A nanobody against the carrier domain of Preu6

An asparagine on a helix of the target lies within reach of all three binding loops of the starting nanobody, with a short loop and several acidic side chains nearby. The target is the carrier domain of the non-reducing polyketide synthase Preu6 from Preussia isomera. All structures and binding outcomes here are computer predictions, not measurements.

Target sequence: NDIGPVLKSLISNYTGLIEEDVSEDSPLVDLGLDSLSSVEFASEIGTKFGVTLDADTVGDLTLHSLCQRLSGTSNVVSQKM

Starting nanobody: QVQLVESGGGSVQAGGSLRLSCAASGKRYKINAAGWFRQAPGKEREGVAALLAYEGSTYYADSVKGRFTVSLDNAKNTVYLQMNSLKPEDTALYYCAARVKYRSGFREESDFDYWGQGTQVTVSA

Predicted starting complex, target first:
């Protein structure tokens, strides 16, 4: 239903940061997502949400952009029309 | 940077119990994997117990199953090893180990990034 809390928890686990320190707008690499963690993170997101994420670029995403990408419907992130 | 400090070691007669504690301090990181290892004089260090917090998985060496329990208190960032029915063979220097990032491995020494200095447990006959 609401994927924001799920994504925050996953980011916390793969970076080791407490959830309070997972900024919505920081690139995941800046939160501590390294190359090995990126592979496992991208794989788990793919499994949980039925999408394909590129492990080489997932570190450039943020909690905010990932929420937008995964909350949805189309290639366009849901914004108010 | 996580620093681990063990406590609770000491001397006890066979059949007794001890509870080891391992406090993680310093940084605002959570523990995702924790383990206890031990080394008796003249022997290689061996894994005793470990847990993987994200999945809730635990591991125990065969020699301690049913007697030892590993646990993690996330609010205190403290790892425990409850040791019951102690035997002289359990005499060793016990080390706490931890990792903050999730990975599926948690049974080998190479699975842990942070280590305590060890606390001595001595079990007399």
């Amino acid at each position: 239903n609401d994927i924001g809390p799920v994504l925050k928890s996953l980011i916390s686990n793969y970076t080791g940061l407490i959830e309070e320190d997972v900024s919505e707008d920081s690139p995941l690499v800046d939160l501590g997502l390294d190359s090995l963690s990126s592979v496992e993170f991208a794989s788990e997101i793919g499994t949980k949400f039925g999408v394909t994420l590129d492990a080489d670029t997932v570190g450039d995403l943020t909690l905010h952009s990932l929420c937008q990408r995964l909350s949805g419907t189309s290639n366009v992130v849901s914004q108010k029309m | 940077q996580v620093q681990l400090v063990e406590s609770g070691g000491g001397s006890v007669q066979a059949g007794g119990s001890l509870r080891l504690s391992c406090a993680a301090s310093g940084k605002r990181y959570k523990i995702n994997a924790a383990g206890w290892f031990r080394q008796a004089p003249g022997k290689e260090r061996e894994g005793v117990a470990a847990l993987l917090a994200y999945e809730g998985s635990t591991y125990y060496a065969d020699s301690v199953k049913g007697r030892f329990t590993v646990s993690l208190d996330n609010a205190k960032n403290t790892v425990y090893l409850q040791m019951n029915s102690l035997k002289p063979e359990d005499t060793a220097l016990y080390y706490c180990a931890a990792r903050v990032k999730y990975r599926s491995g948690f049974r080998e020494e190479s699975d842990f990034d942070y280590w305590g200095q060890g606390t001595q447990v001595t079990v007399s006959a």

Residues are numbered sequentially along each chain, not by an antibody scheme. The nanobody's CDR1 runs along target Ser12 to Asp21, CDR2 meets Asn13 and Glu44, and CDR3 extends from Asn13 toward Asp34 and Leu36. Every mutation is in the binder, and each trial is compared with its parent, the best design so far.

Trial 1 changes tyrosine 54 to valine in CDR2, and the predicted effect is neutral. The tyrosine lies against target Asn13 and Glu44 and hydrogen bonds to the latter, whereas valine only grazes Asn13. The tyrosine's contacts therefore seem to add little, and the parent stays.

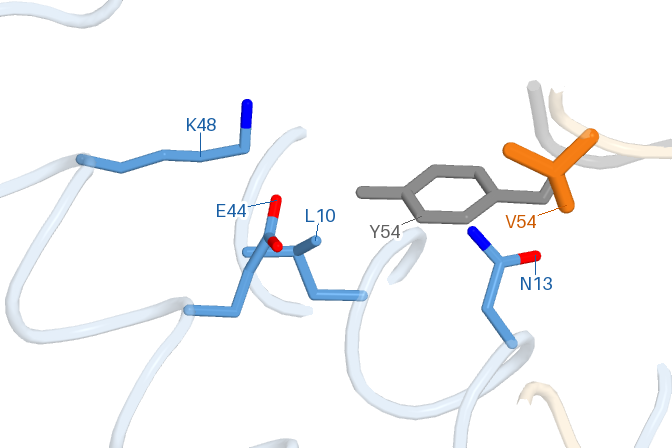
Tyrosine 54 to valine near target Asn13 and Glu44, with the old side chain in gray, the new one in orange and target residues in blue. These views use one predicted model apiece and draw its polar contacts as dashes; the text follows the consensus of the predictions, so the two can differ.

Trial 2, asparagine 32 to lysine in CDR1, gives a poorer predicted binder. The asparagine hydrogen bonds to the backbone of target Asn13, and with lysine the complex cannot be modelled reliably. A long, charged side chain may fit badly where a short amide reaches the main chain.

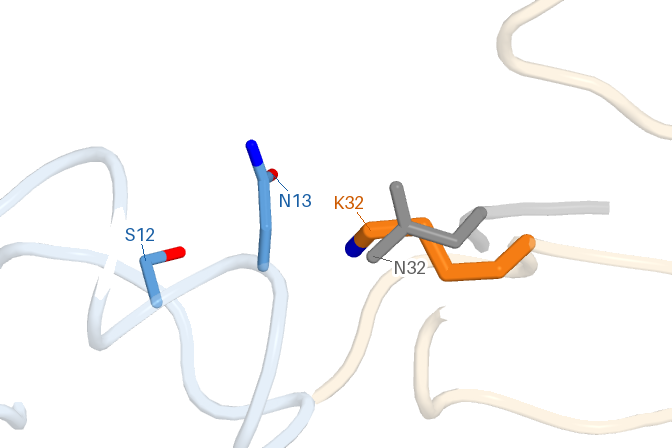
Asparagine 32 to lysine beside target Ser12 and Asn13.

In trial 3, tyrosine 29 to arginine in CDR1 performs like the parent in silico. Arginine keeps the contact with target Leu17 but gives up Gly16, while binder Ser104 gains a hydrogen bond to Glu40. The ring appears dispensable here, but the mutation is not kept.

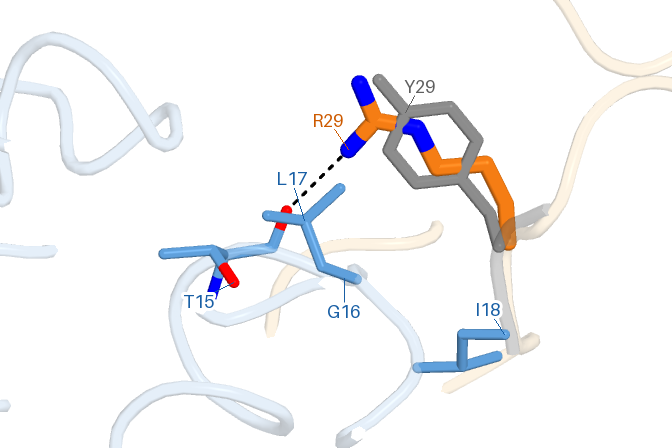
Tyrosine 29 to arginine along target Thr15 to Ile18.

Trial 4 mutates valine 100 to threonine in CDR3 and outperforms the parent in silico. Valine rests on target Gly16, while threonine only brushes Gly16 and Asn13. These contacts do not explain the gain, though a hydroxyl may suit the polar surroundings better than a methyl group. Thr100 is carried forward.

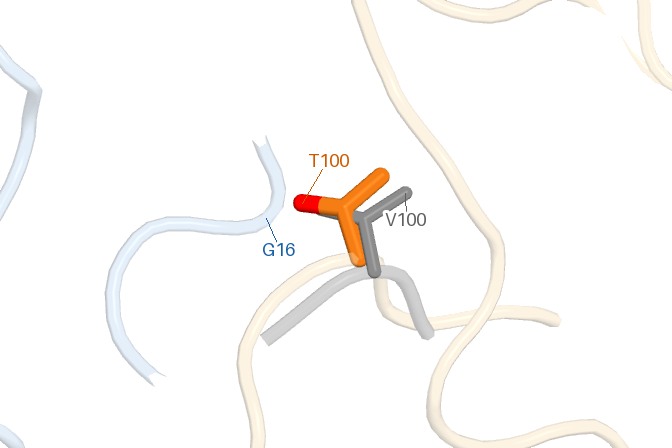
Valine 100 to threonine next to target Gly16.

Trial 5 combines arginine 28 to aspartate in CDR1 with serine 104 to aspartate in CDR3, and the predicted effect is negative. Position 28 keeps its backbone hydrogen bond to target Ile18, but its salt bridge with Asp21 gives way to a pairing of like charges. Asp104 likewise sits close to target Glu40, which serine only skims. Repulsion is plausible at either site, and the two cannot be separated.

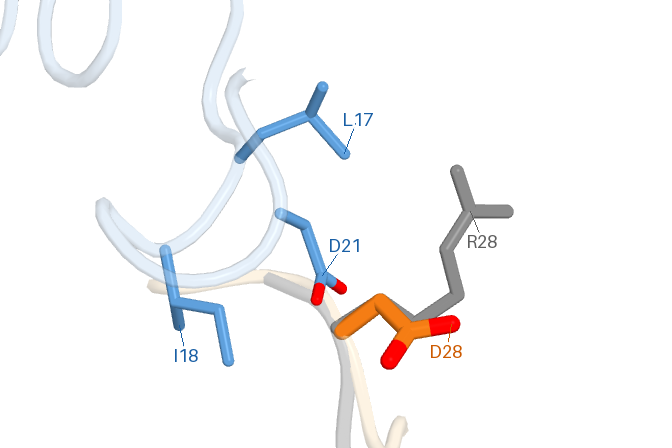
Arginine 28 to aspartate near target Ile18 and Asp21.

Trial 6, tyrosine 102 to aspartate in CDR3, yields a much poorer predicted binder. The tyrosine lies against target Asn13 and Tyr14 and pairs its backbone with that of Asn13. The mutant has no dependable modelled arrangement. Aspartate removes a broad packing surface and adds negative charge near an acidic region, and either could contribute.

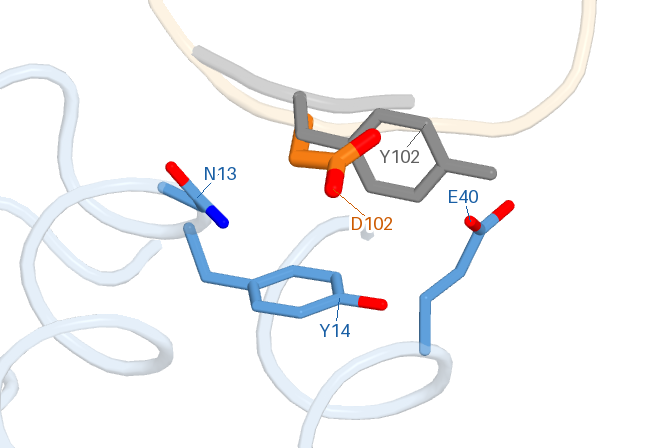
Tyrosine 102 to aspartate near target Asn13, Tyr14 and Glu40.

In trial 7, lysine 101 to glutamine in CDR3 underperforms in silico. Glutamine preserves the contact with target Thr15 and the hydrogen bond to the Gly32 backbone, and adds contact with Tyr14. Being neutral, it cannot keep the salt bridge to Asp34, which suggests that the charge matters.

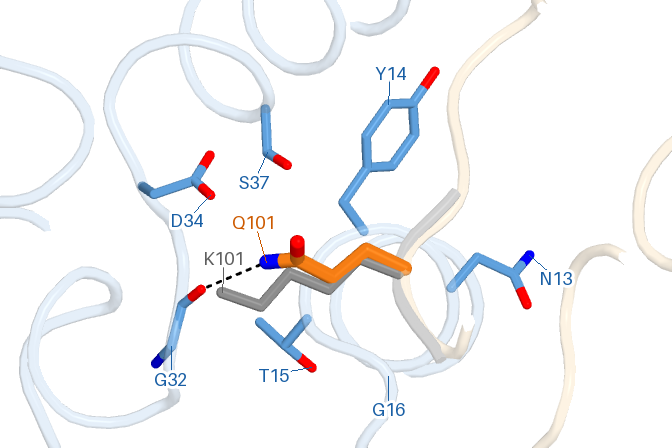
Lysine 101 to glutamine among target Tyr14, Thr15, Gly32 and Asp34.

Trial 8 pairs asparagine 32 to glutamine with lysine 101 to tyrosine, and the result is a poorer predicted binder. Gln32 contacts and hydrogen bonds to target Asn13, but Tyr101 loses the links to Gly32 and Asp34 and only skims the surface. Binder Arg28 also loses its backbone bond to Ile18, and Lys30 its packing against Asn13. The lost salt bridge echoes trial 7, although either mutation may contribute.

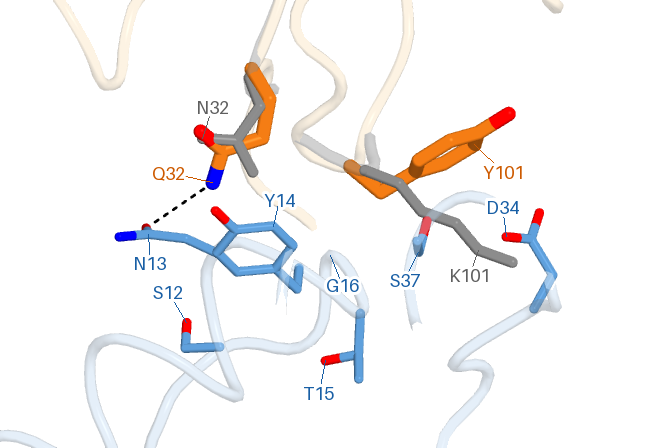
Lysine 101 to tyrosine and asparagine 32 to glutamine, with target Asn13, Thr15 and Asp34.

For trial 9, tyrosine 102 to tryptophan, the predicted effect is negative. Tryptophan retains the tyrosine's contacts with target Asn13 and Tyr14. Elsewhere, binder Tyr29 leaves Gly16, and Tyr54 loses its packing on Asn13 and its hydrogen bond to Glu44. The larger ring may shift how the loops sit.

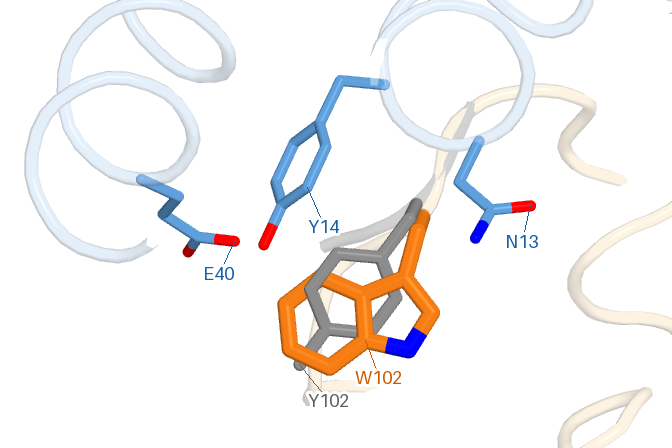
Tyrosine 102 to tryptophan beside target Asn13 and Tyr14.

Trial 10 changes lysine 30 to phenylalanine in CDR1 and underperforms by a wide margin in silico. The lysine lies along target Ser12 and Asn13, hydrogen bonds to both, and pairs its backbone with Gly16. The mutant cannot be placed on the target with confidence, probably because a rigid, nonpolar ring cannot supply the side-chain hydrogen bonds.

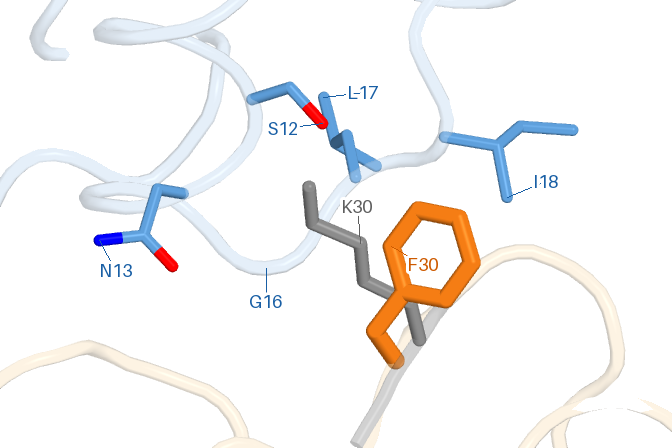
Lysine 30 to phenylalanine near target Ser12, Asn13 and Gly16.

Trial 11 introduces tyrosine 54 to lysine and serine 104 to lysine, giving a better predicted binder. Lys54 still lies against target Asn13 and replaces the hydrogen bond to Glu44 with a salt bridge. Position 104 gains a backbone hydrogen bond with Glu40, while binder Tyr29 loses contact with Gly16. Positive charge plausibly complements these glutamates, but neither mutation can be credited alone. Both pass into the new parent.

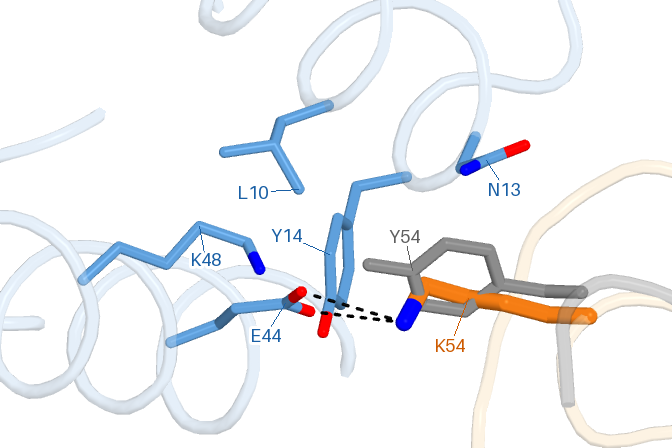
Tyrosine 54 to lysine near target Asn13 and Glu44.

In trial 12, tyrosine 29 to arginine accompanies arginine 99 to asparagine in CDR3, and the predicted effect is strongly negative. Position 29 still rests on target Leu17, position 99 has no stable target contact before or after, and binder Arg28 gains contact with Ile18. None of this explains the drop. Since Arg29 is tolerated in trial 3, Arg99 may support the shape of CDR3, though the parents differ and the inference is tentative.

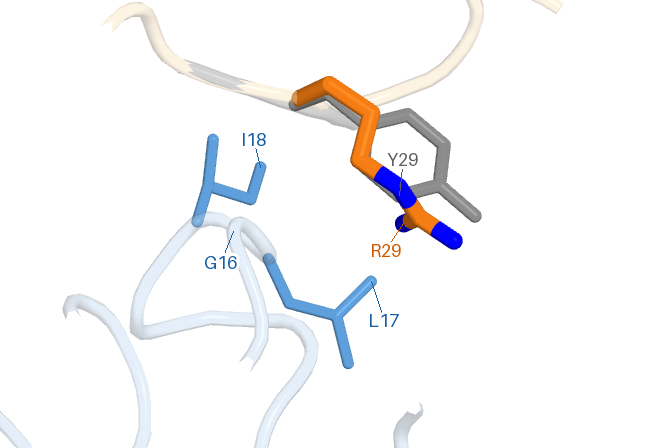
Tyrosine 29 to arginine beside target Gly16, Leu17 and Ile18.

Trial 13, lysine 101 to serine, produces a much poorer predicted binder. Serine hydrogen bonds to target Asp34 but loses the salt bridge, the bond to Gly32 and the packing on Tyr14 and Thr15. Binder Lys30 also loses its hydrogen bonds to Ser12 and Asn13, and new contacts from Tyr29 and Thr100 do not compensate. Set beside glutamine, serine suggests that reach matters as well as charge.

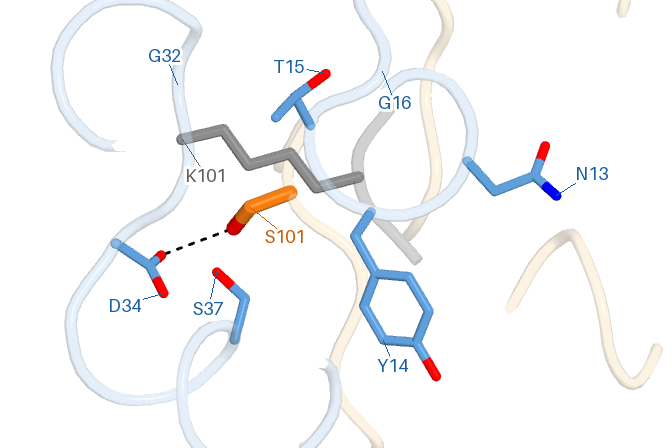
Lysine 101 to serine among target Tyr14, Thr15, Gly32 and Asp34.

In trial 14, alanine 33 to serine in CDR1 has a positive predicted effect. Neither residue makes lasting contact with the target, but binder Arg103 gains a salt bridge to target Asp34. The benefit may be indirect, through a small adjustment of the loops. Ser33 is retained.

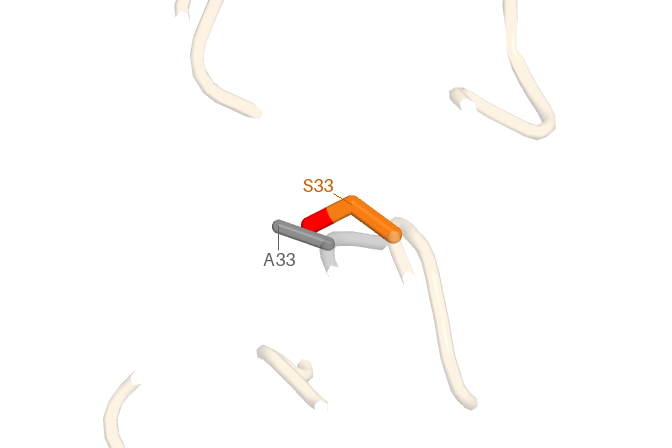
Alanine 33 to serine, with no target residue close enough to be drawn.

Trial 15, lysine 104 to arginine, leaves predicted binding about level. In this parent the lysine only grazes target Glu40, while arginine forms a salt bridge with it. The added pair brings no clear gain, so Lys104 stays.

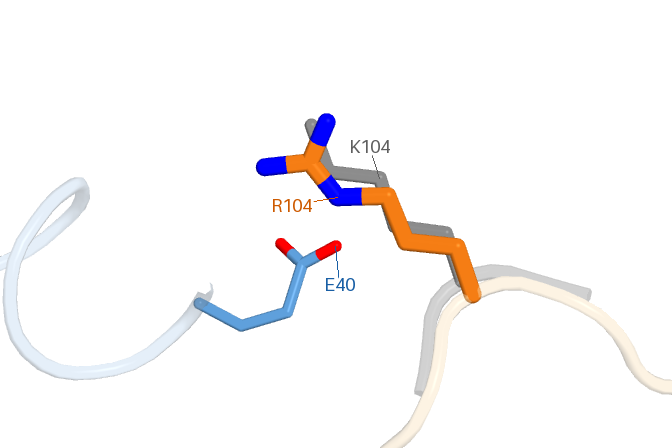
Lysine 104 to arginine beside target Glu40.

Trial 16 combines lysine 54 to arginine with tyrosine 102 to aspartate and underperforms in silico. Arg54 keeps the Asn13 contact and Glu44 salt bridge and adds a hydrogen bond to target Tyr14. Asp102 holds on to Asn13 but loses Tyr14. Binder Lys30 no longer packs against Asn13, while Lys104 regains its backbone bond with Glu40. Trial 6 points to aspartate as the likelier cause, and the effect of Arg54 alone is unknown.

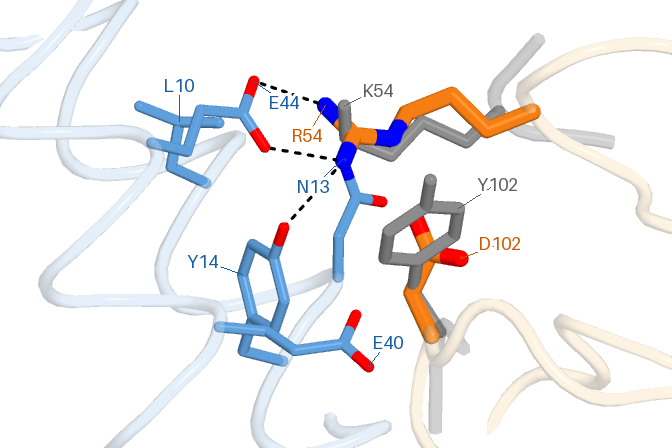
Lysine 54 to arginine and tyrosine 102 to aspartate, with target Asn13, Tyr14, Glu40 and Glu44.

Trial 17 makes two mutations, asparagine 32 to histidine and lysine 104 to histidine, and the predicted effect is strongly negative. No reliable complex emerges, so the fate of the Asn32 bond to target Asn13 and the light Lys104 contact with Glu40 is unclear. Poor fit at position 32 would agree with trial 2, but the loss of charge at 104 may also count.

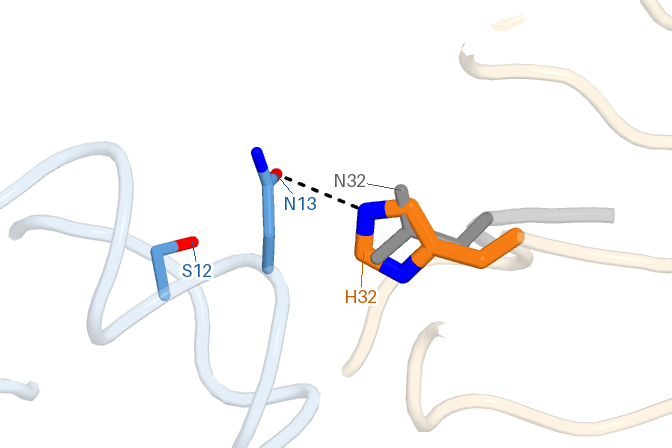
Asparagine 32 to histidine beside target Ser12 and Asn13.

In trial 18, tyrosine 102 to valine gives a much poorer predicted binder. Valine keeps the backbone bond to target Asn13 and still touches Asn13 and Tyr14. However, binder Lys30 loses its packing on Asn13, and Asn32 its hydrogen bond. With smaller and larger replacements both faring worse, tyrosine appears to have the shape that keeps neighboring contacts aligned.

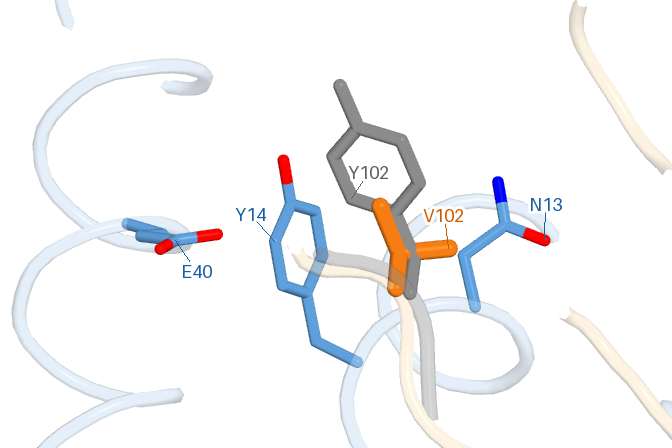
Tyrosine 102 to valine beside target Asn13 and Tyr14.

The best design overall comes from trial 14 and carries alanine 33 to serine, tyrosine 54 to lysine, valine 100 to threonine and serine 104 to lysine. It is a much better predicted binder than the start, with moderate confidence in its modelled interface.

Final nanobody: QVQLVESGGGSVQAGGSLRLSCAASGKRYKINSAGWFRQAPGKEREGVAALLAKEGSTYYADSVKGRFTVSLDNAKNTVYLQMNSLKPEDTALYYCAARTKYRKGFREESDFDYWGQGTQVTVSA

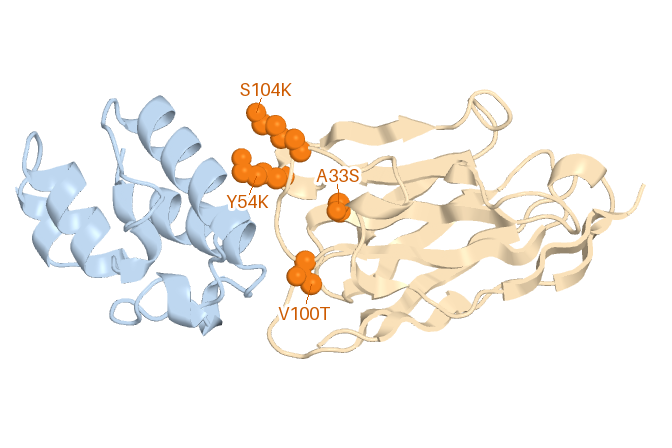
The final complex, with the target in pale blue, the binder in pale orange and side chains that differ from the start as orange spheres.

The predictions favor a binder that closely surrounds target Asn13, using a hydrogen-bonding lysine at position 30, a short amide at 32 and tyrosine at 102, which also covers Tyr14. They also favor positive charge facing the target's acidic residues. The clearest case is the long lysine at 101, which reaches Gly32 and Asp34. Arg28 at Asp21, Arg103 at Asp34, Lys54 at Glu44 and a basic residue at 104 near Glu40 fit the pattern, though their individual contributions are not established. Small hydroxyl side chains are preferred at 33 and 100, position 29 tolerates tyrosine or arginine, and Arg99 is best left in place. The changes to avoid are acids near the target's carboxylates, phenylalanine at 30, larger side chains at 32, neutral residues at 101, and smaller or bulkier substitutes for Tyr102.